# Nanobody interface edits against a Bacillales sigma-70-like protein

The target was a sigma-70-like protein from Bacillales: MEMTTTKRQELQRKADVLKQYEVYGYQVAYYLLENEQLAAQAATQALIELLKDEQFFNQPESCQKQRTKQLCMKQSLLAKMSVSASNPSLSRT

The starting nanobody, numbered sequentially rather than by an antibody scheme: QLQLVESGGGLVQAGGSMRLSCAASRNIFGFTMGWHRQAPGKQRELVAKIGLITTDYADSVKGRFTISRDNTKNTVYLQMNSLKVEDTAVYYCAATNIPNGPTYWGQGTQVTVSS

Here is the predicted structure of the unmutated complex.
């Protein structure tokens, strides 16, 4: 339960960086999915993946924004595939 | 159009706990949700907010208050522990649409902490 001070400080730094991209990532996912629940889920998965990407946190903002976009697009495509597999009535959005 | 209704406020002794609830009239998936408070004679201040995966707290409540959301119930909670007389205020629920847009406010619920 308790983390070391250095690890807790590093997690807080990463969380602060991710706050900058939460809105943008959601907007990317919403553009592709046009569904608030699916977009929130896709953006959340992308942000979790970014948290594990050590290189991301040392990149300039332009690179961070592009990487966030790429992961949100990836997660949005995965979400579309899962919905299509579960519901063959094929909802395009 | 988003309507917010707070509940759970009331009178509590210092050191006690209380949980506030904020019911939304529609789903809240695309919203940053928050709690603000206003004590008599003071400006309204942010207490806590919650986005997709991140939370923020005012320094005065860190470690004592916890914000959470249940998107399936369209509800946001504020768990308040170790309450102090200084926490006495009207607590307002707030919602801001993530893409852009105005902030929606509830009517507020009174929390009174007695010593």
């Amino acid at each position: 339960m308790e983390m070391t001070t250095t690890k807790r400080q590093e997690l807080q730094r990463k969380a602060d960086v991710l706050k900058q991209y939460e809105v943008y990532g959601y907007q990317v996912a919403y553009y592709l999915l046009e569904n608030e629940q699916l977009a929130a889920q896709a953006a959340t998965q992308a942000l979790i993946e970014l948290l594990k990407d050590e290189q991301f946190f040392n990149q300039p903002e332009s690179c961070q924004k592009q990487r966030t976009k790429q992961l949100c697009m990836k997660q949005s495509l995965l979400a579309k595939m899962s919905v299509s597999a579960s519901n063959p009535s094929l909802s395009r959005t | 159009q988003l309507q917010l209704v707070e509940s759970g406020g009331g009178l509590v002794q210092a050191g006690g706990s209380m949980r506030l609830s904020c019911a939304a009239s529609r789903n809240i998936f695309g919203f940053t949700m928050g709690w603000h408070r206003q004590a008599p004679g003071k400006q309204r201040e942010l207490v806590a907010k919650i986005g997709l995966i991140t939370t923020d707290y005012a320094d005065s409540v860190k470690g004592r208050f916890t914000i959470s959301r249940d998107n399936t119930k369209n509800t946001v909670y504020l768990q308040m522990n170790s309450l102090k007389v200084e926490d006495t205020a009207v607590y307002y629920c707030a919602a801001t649409n993530i893409p852009n847009g105005p902030t929606y406010w509830g009517q507020g619920t009174q929390v009174t902490v007695s010593s």

All structures and effects described here were predicted by a model, and real binding may differ.

## CDR3 and CDR1 around target Tyr26

The first variant carried I98R in CDR3, where the binder's Ile98 packed against target Val23 and Tyr26. In the prediction, I98R appeared to impair binding severely, so the starting design remained the template, the best design so far. The variant had no reliable pose. In this loop context, a long, charged side chain may have been a poor substitute for a compact hydrophobic one.

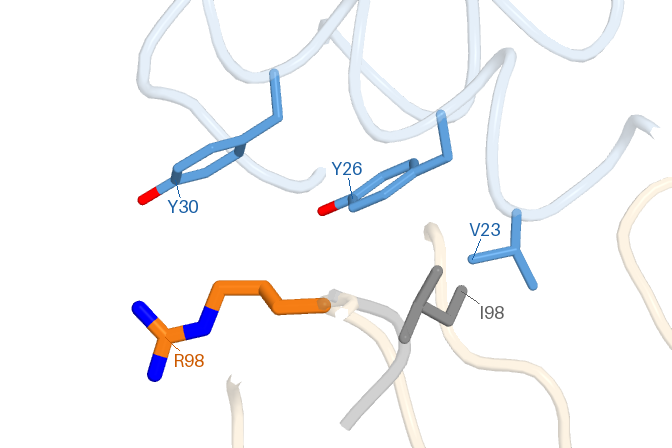
I98R beside target Val23, Tyr26 and Tyr30, with the old side chain in gray, the new one in orange and target residues in blue. Only one of the repeated predictions is pictured each time, with dashes for its possible hydrogen bonds; the text goes by what most predictions agree on, which may be fewer bonds.

G30M added a side chain in CDR1, where Gly30 only grazed target Tyr26 and Glu36. The edit was expected to weaken the complex greatly and was dropped. The model could not place this binder with confidence. Methionine may have lacked room, or the loop may have needed the backbone freedom of glycine.

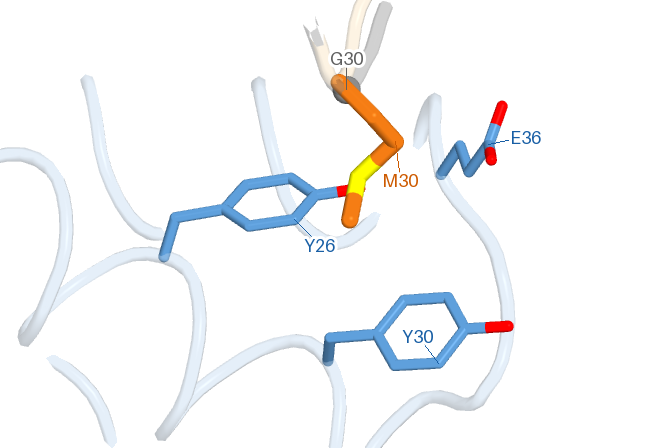
G30M overlaid on the template's pose, with target Tyr26, Tyr30 and Glu36.

I98Y put an aromatic ring in place of the isoleucine lying against target Val23 and Tyr26. This binder was a far weaker predicted hit than the template. Its position was too uncertain to read contacts from, though the larger, flatter side chain possibly fitted badly between the loop and the target helix.

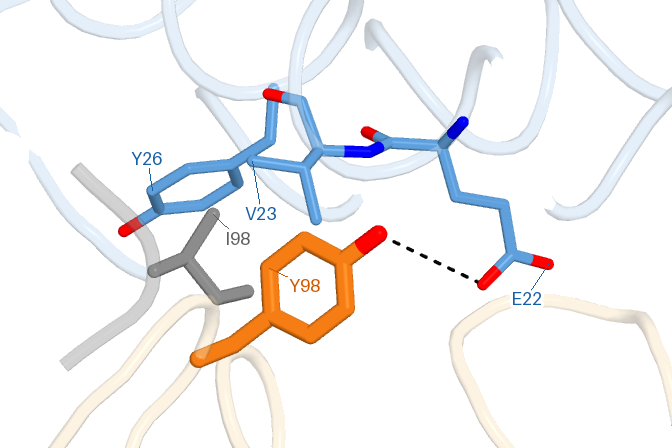
I98Y near target Glu22, Val23 and Tyr26.

## The hydrophobic pair in CDR2

L52I changed the binder's Leu52, which packed against target Glu22, Tyr26, Ala40, Ala43 and Leu47 and hydrogen-bonded to Glu22 through its backbone. The variant was modelled as engaging the target far less tightly than the template. No dependable pose emerged. Since isoleucine matches leucine in size but branches closer to the backbone, shape probably mattered here as well as hydrophobicity.

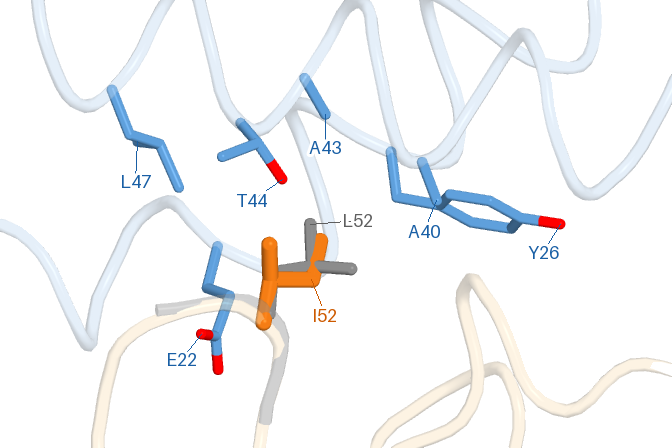
L52I among target Glu22, Tyr26, Ala40, Ala43, Thr44 and Leu47.

Next door, I53K replaced a residue that rested on target Thr44 and Leu47 and also bonded to Glu22 through its backbone. With lysine in place, predicted binding was much worse, and the template stayed as it was. The binding mode was unresolved, but holding a charge against Leu47 would plausibly have been costly.

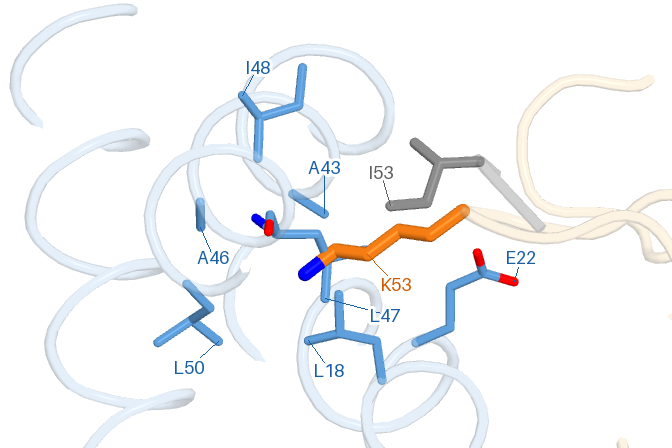
I53K overlaid on the template's pose, with target residues including Leu18, Glu22 and Leu47.

## CDR1 at target Glu36 and CDR3 at target Gln27

R26L removed the CDR1 arginine that formed a salt bridge with target Glu36. It was expected to leave the complex far weaker and was not kept. The model found no convincing placement. Leucine cannot pair with a carboxylate, so loss of the bridge was the simplest explanation.

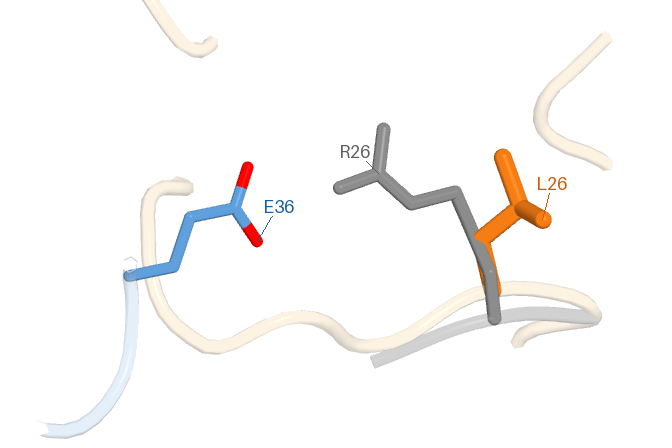
R26L overlaid on the template's pose, beside target Glu36.

F29Y added a hydroxyl to the CDR1 ring that lay against target Gln37 and Ala40. The resulting binder was a stronger predicted hit and became the template. Tyr29 packed against the same residues, so the contacts did not explain the gain. Its hydroxyl may simply have suited the polar surroundings of Glu36 and Gln37.

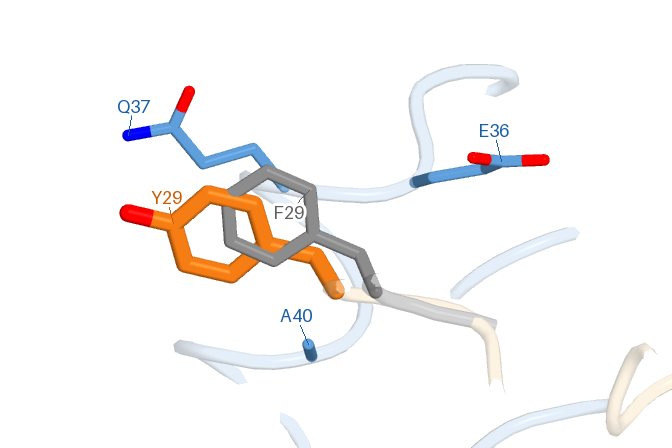
F29Y with target Glu36, Gln37 and Ala40.

I98R was then made on the Tyr29 template, where Ile98 still sat against target Val23 and Tyr26. The binder bearing it was predicted to engage less tightly, and isoleucine stayed. Arg98 only brushed Val23 and Gln27. Elsewhere, binder Asn27 gained a hydrogen bond to target Glu36, Tyr29 packed against that glutamate, and Asn97 made a backbone hydrogen bond to target Gln27. However, Leu52 lost its packing with target Tyr26 and Ala40. The new contacts apparently did not repay the lost hydrophobic packing.

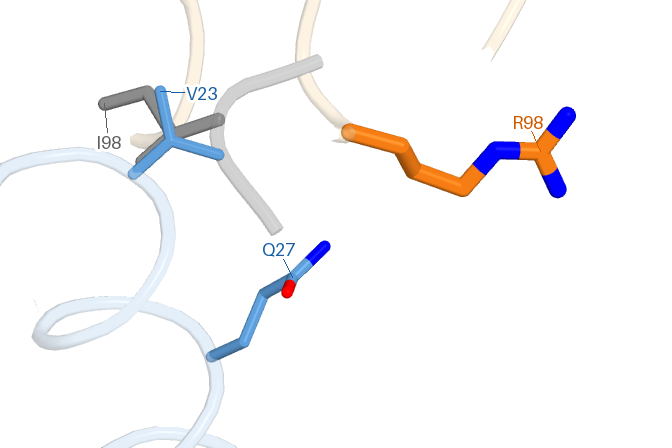
I98R with target Val23 and Gln27, the template overlaid on the variant's pose.

P99L altered the neighboring CDR3 proline, which in this template made only slight contact with target Gln27. With leucine in place, the model suggested better binding, and the edit was carried forward alongside F29Y. Leu99 packed against target Tyr26, Gln27 and Tyr30. Its longer side chain likely covered aromatic surface that proline had left open, and removing the proline ring may also have relaxed the loop.

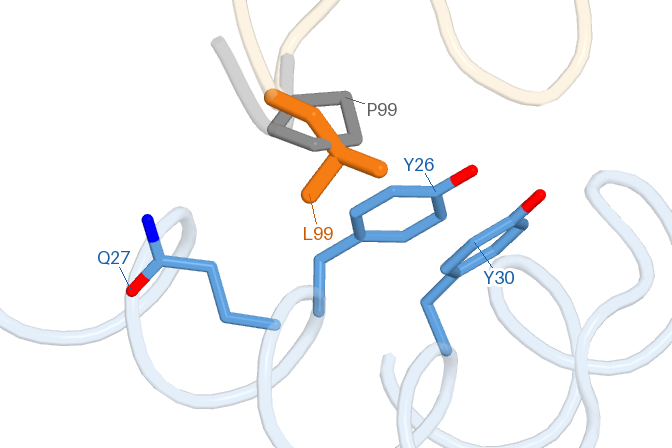
P99L with target Tyr26, Gln27 and Tyr30.

## CDR2 along target Lys19 and Glu22

D56R reversed the charge of binder Asp56, the salt-bridge partner of target Lys19. It appeared to impair modelled binding sharply and was discarded. Arg56 put a positive charge close to the lysine, and binder Thr55 lost its backbone hydrogen bond to that residue. Repulsion probably both replaced the attraction and disturbed the adjacent backbone.

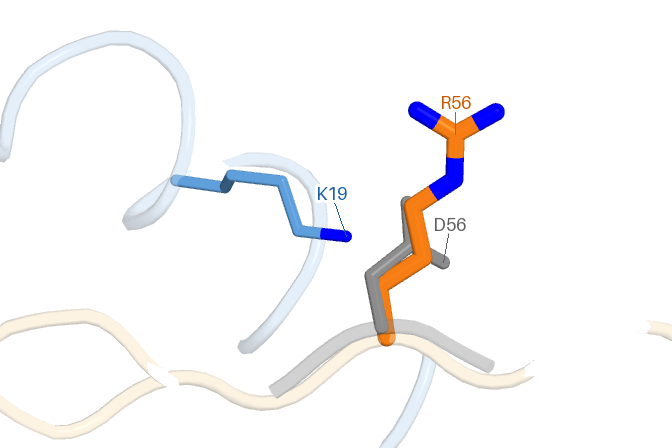
D56R beside target Lys19.

L52F enlarged the leucine nestled among target Glu22, Tyr26, Ala40, Ala43 and Leu47. The edit was expected to weaken the complex greatly, so leucine stayed. Phe52 kept those partners and the backbone bond to Glu22, while binder Ile53 lost its packing against target Thr44. That small change hardly explained so large a drop, but together with L52I it suggested a site closely fitted to leucine.

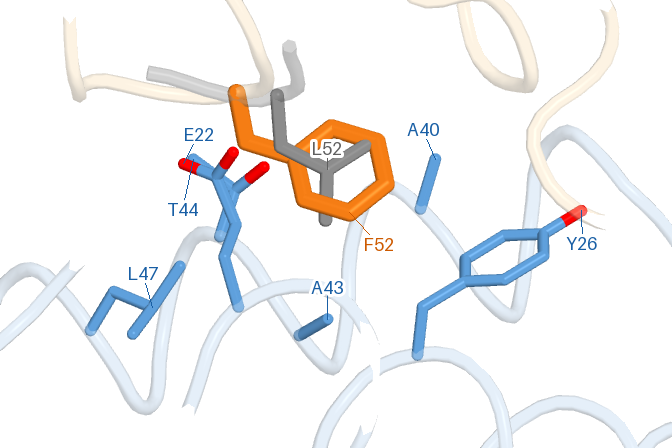
L52F among target Glu22, Tyr26, Ala40, Ala43, Thr44 and Leu47.

T54S removed a methyl group from binder Thr54, which packed against target Leu18, Lys19 and Glu22 and hydrogen-bonded to Glu22 through both backbone and side chain. This binder was a comparable predicted hit, and the template was retained. Ser54 kept the hydrogen bonds but packed only against Lys19. Leu52 also lost packing with target Ala43 and Leu47, as did Ile53 with Thr44. The hydroxyl therefore seemed more important than the methyl.

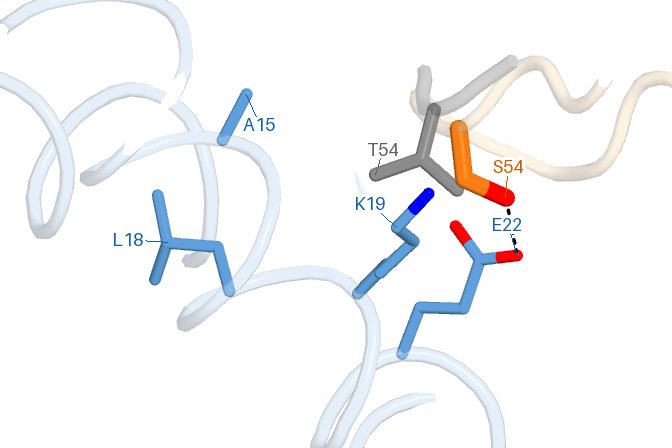
T54S with target Ala15, Leu18, Lys19 and Glu22.

T54Q swapped the same threonine, with its hydroxyl on target Glu22, for a longer amide. The variant was computed to engage the target far less tightly than the template. Gln54 still touched Lys19, but its hydrogen bonds to Glu22 were gone, as were the Thr55 backbone bond to Lys19 and the Leu52 contact with target Ala43. Glutamine can donate hydrogen bonds, but it probably reached too far for a geometry that threonine and serine both satisfied.

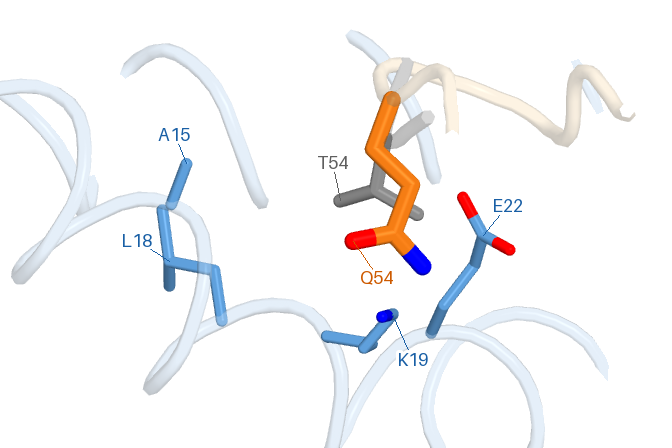
T54Q with target Ala15, Leu18, Lys19 and Glu22.

I53N placed a small, neutral amide where isoleucine had covered target Thr44 and Leu47. With it in place, predicted binding was much worse, and the edit was dropped. There was no trustworthy pose to inspect. Since lysine had also fared badly, the loss of hydrophobic surface was a likelier common cause than charge alone.

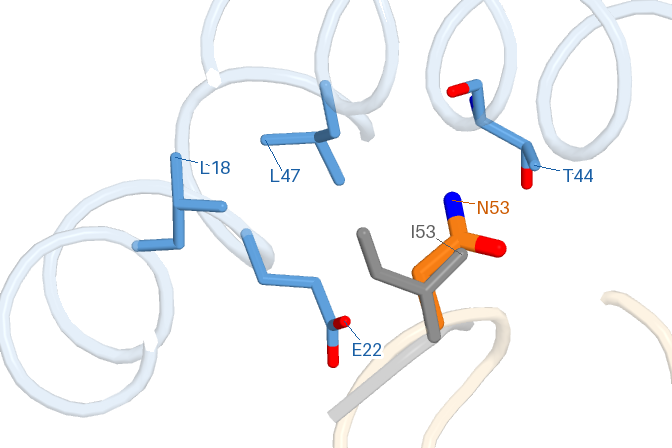
I53N overlaid on the template's pose, with target Leu18, Glu22, Thr44 and Leu47.

## Side-chain packing in CDR1 and CDR3

Y29W enlarged the CDR1 ring resting on target Gln37 and Ala40. It appeared to have little effect on predicted binding, and Tyr29 stayed. Trp29 kept those contacts and also reached target Glu36 and Gln41. The position seemed to have room for a larger ring, although touching more of this polar surface brought no clear benefit.

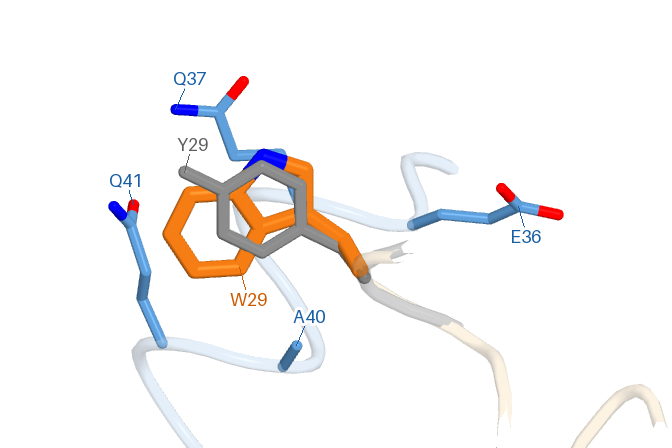
Y29W with target Glu36, Gln37, Ala40 and Gln41.

I98R was made on the template carrying Tyr29 and Leu99, again replacing an isoleucine packed against target Val23 and Tyr26. Here it was expected to strengthen the complex, and it was kept. Arg98 preserved that packing and added a backbone hydrogen bond to target Gln27. Binder Tyr29 gained packing against Glu36, while Leu52 lost its contact with Tyr26. This variant differed from the previous I98R variant only by P99L, so Leu99 plausibly positioned the loop to let arginine's aliphatic stem lie along the helix.

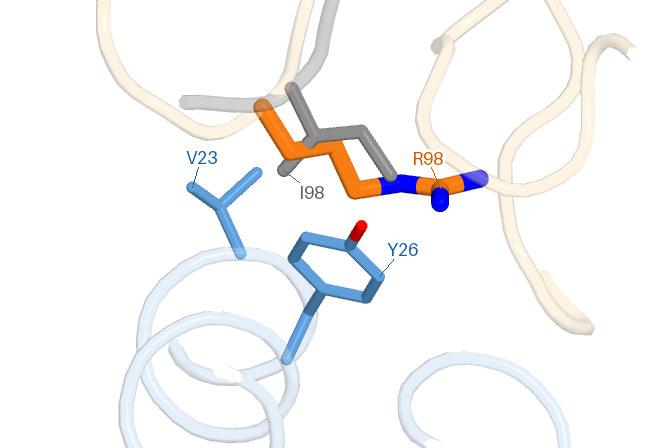
I98R with target Val23 and Tyr26.

## The interface as a whole

The best design combined F29Y, I98R and P99L and was predicted to bind far better than the starting nanobody.

Its sequence was: QLQLVESGGGLVQAGGSMRLSCAASRNIYGFTMGWHRQAPGKQRELVAKIGLITTDYADSVKGRFTISRDNTKNTVYLQMNSLKVEDTAVYYCAATNRLNGPTYWGQGTQVTVSS

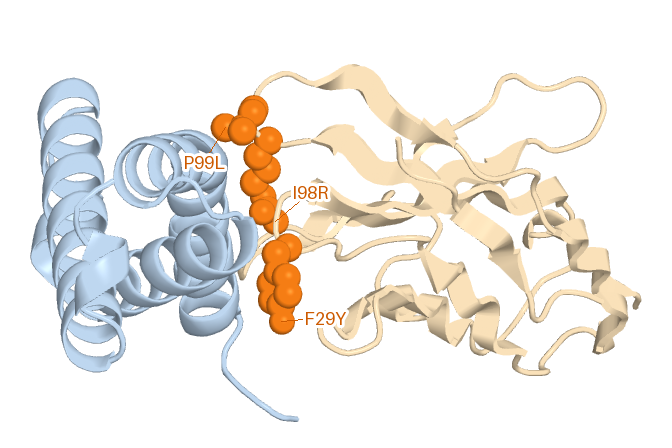
The final complex, with the target in pale blue, the binder in pale orange and the side chains changed by F29Y, I98R and P99L as orange spheres.

The predictions favored a closely fitted CDR2 against the target's helices. That meant leucine at binder position 52, hydrophobic isoleucine at 53 over target Thr44 and Leu47, a short hydroxyl side chain at 54 for target Glu22, and an acidic residue at 56 for target Lys19. Backbone hydrogen bonds from positions 52 to 55 tied this stretch to the same glutamate and lysine.

In CDR1, they favored arginine at 26 for target Glu36, glycine at 30, and tyrosine or tryptophan at 29. In CDR3, they favored leucine at 99 against target Tyr26, Gln27 and Tyr30, with arginine at 98 preferred only once that leucine was present.

The model disfavored altered branching or extra bulk at 52, polar residues at 53, a long amide at 54, methionine at 30, and the loss of either salt bridge. It also disfavored arginine or tyrosine at 98 beside Pro99, so those neighboring positions were best judged together.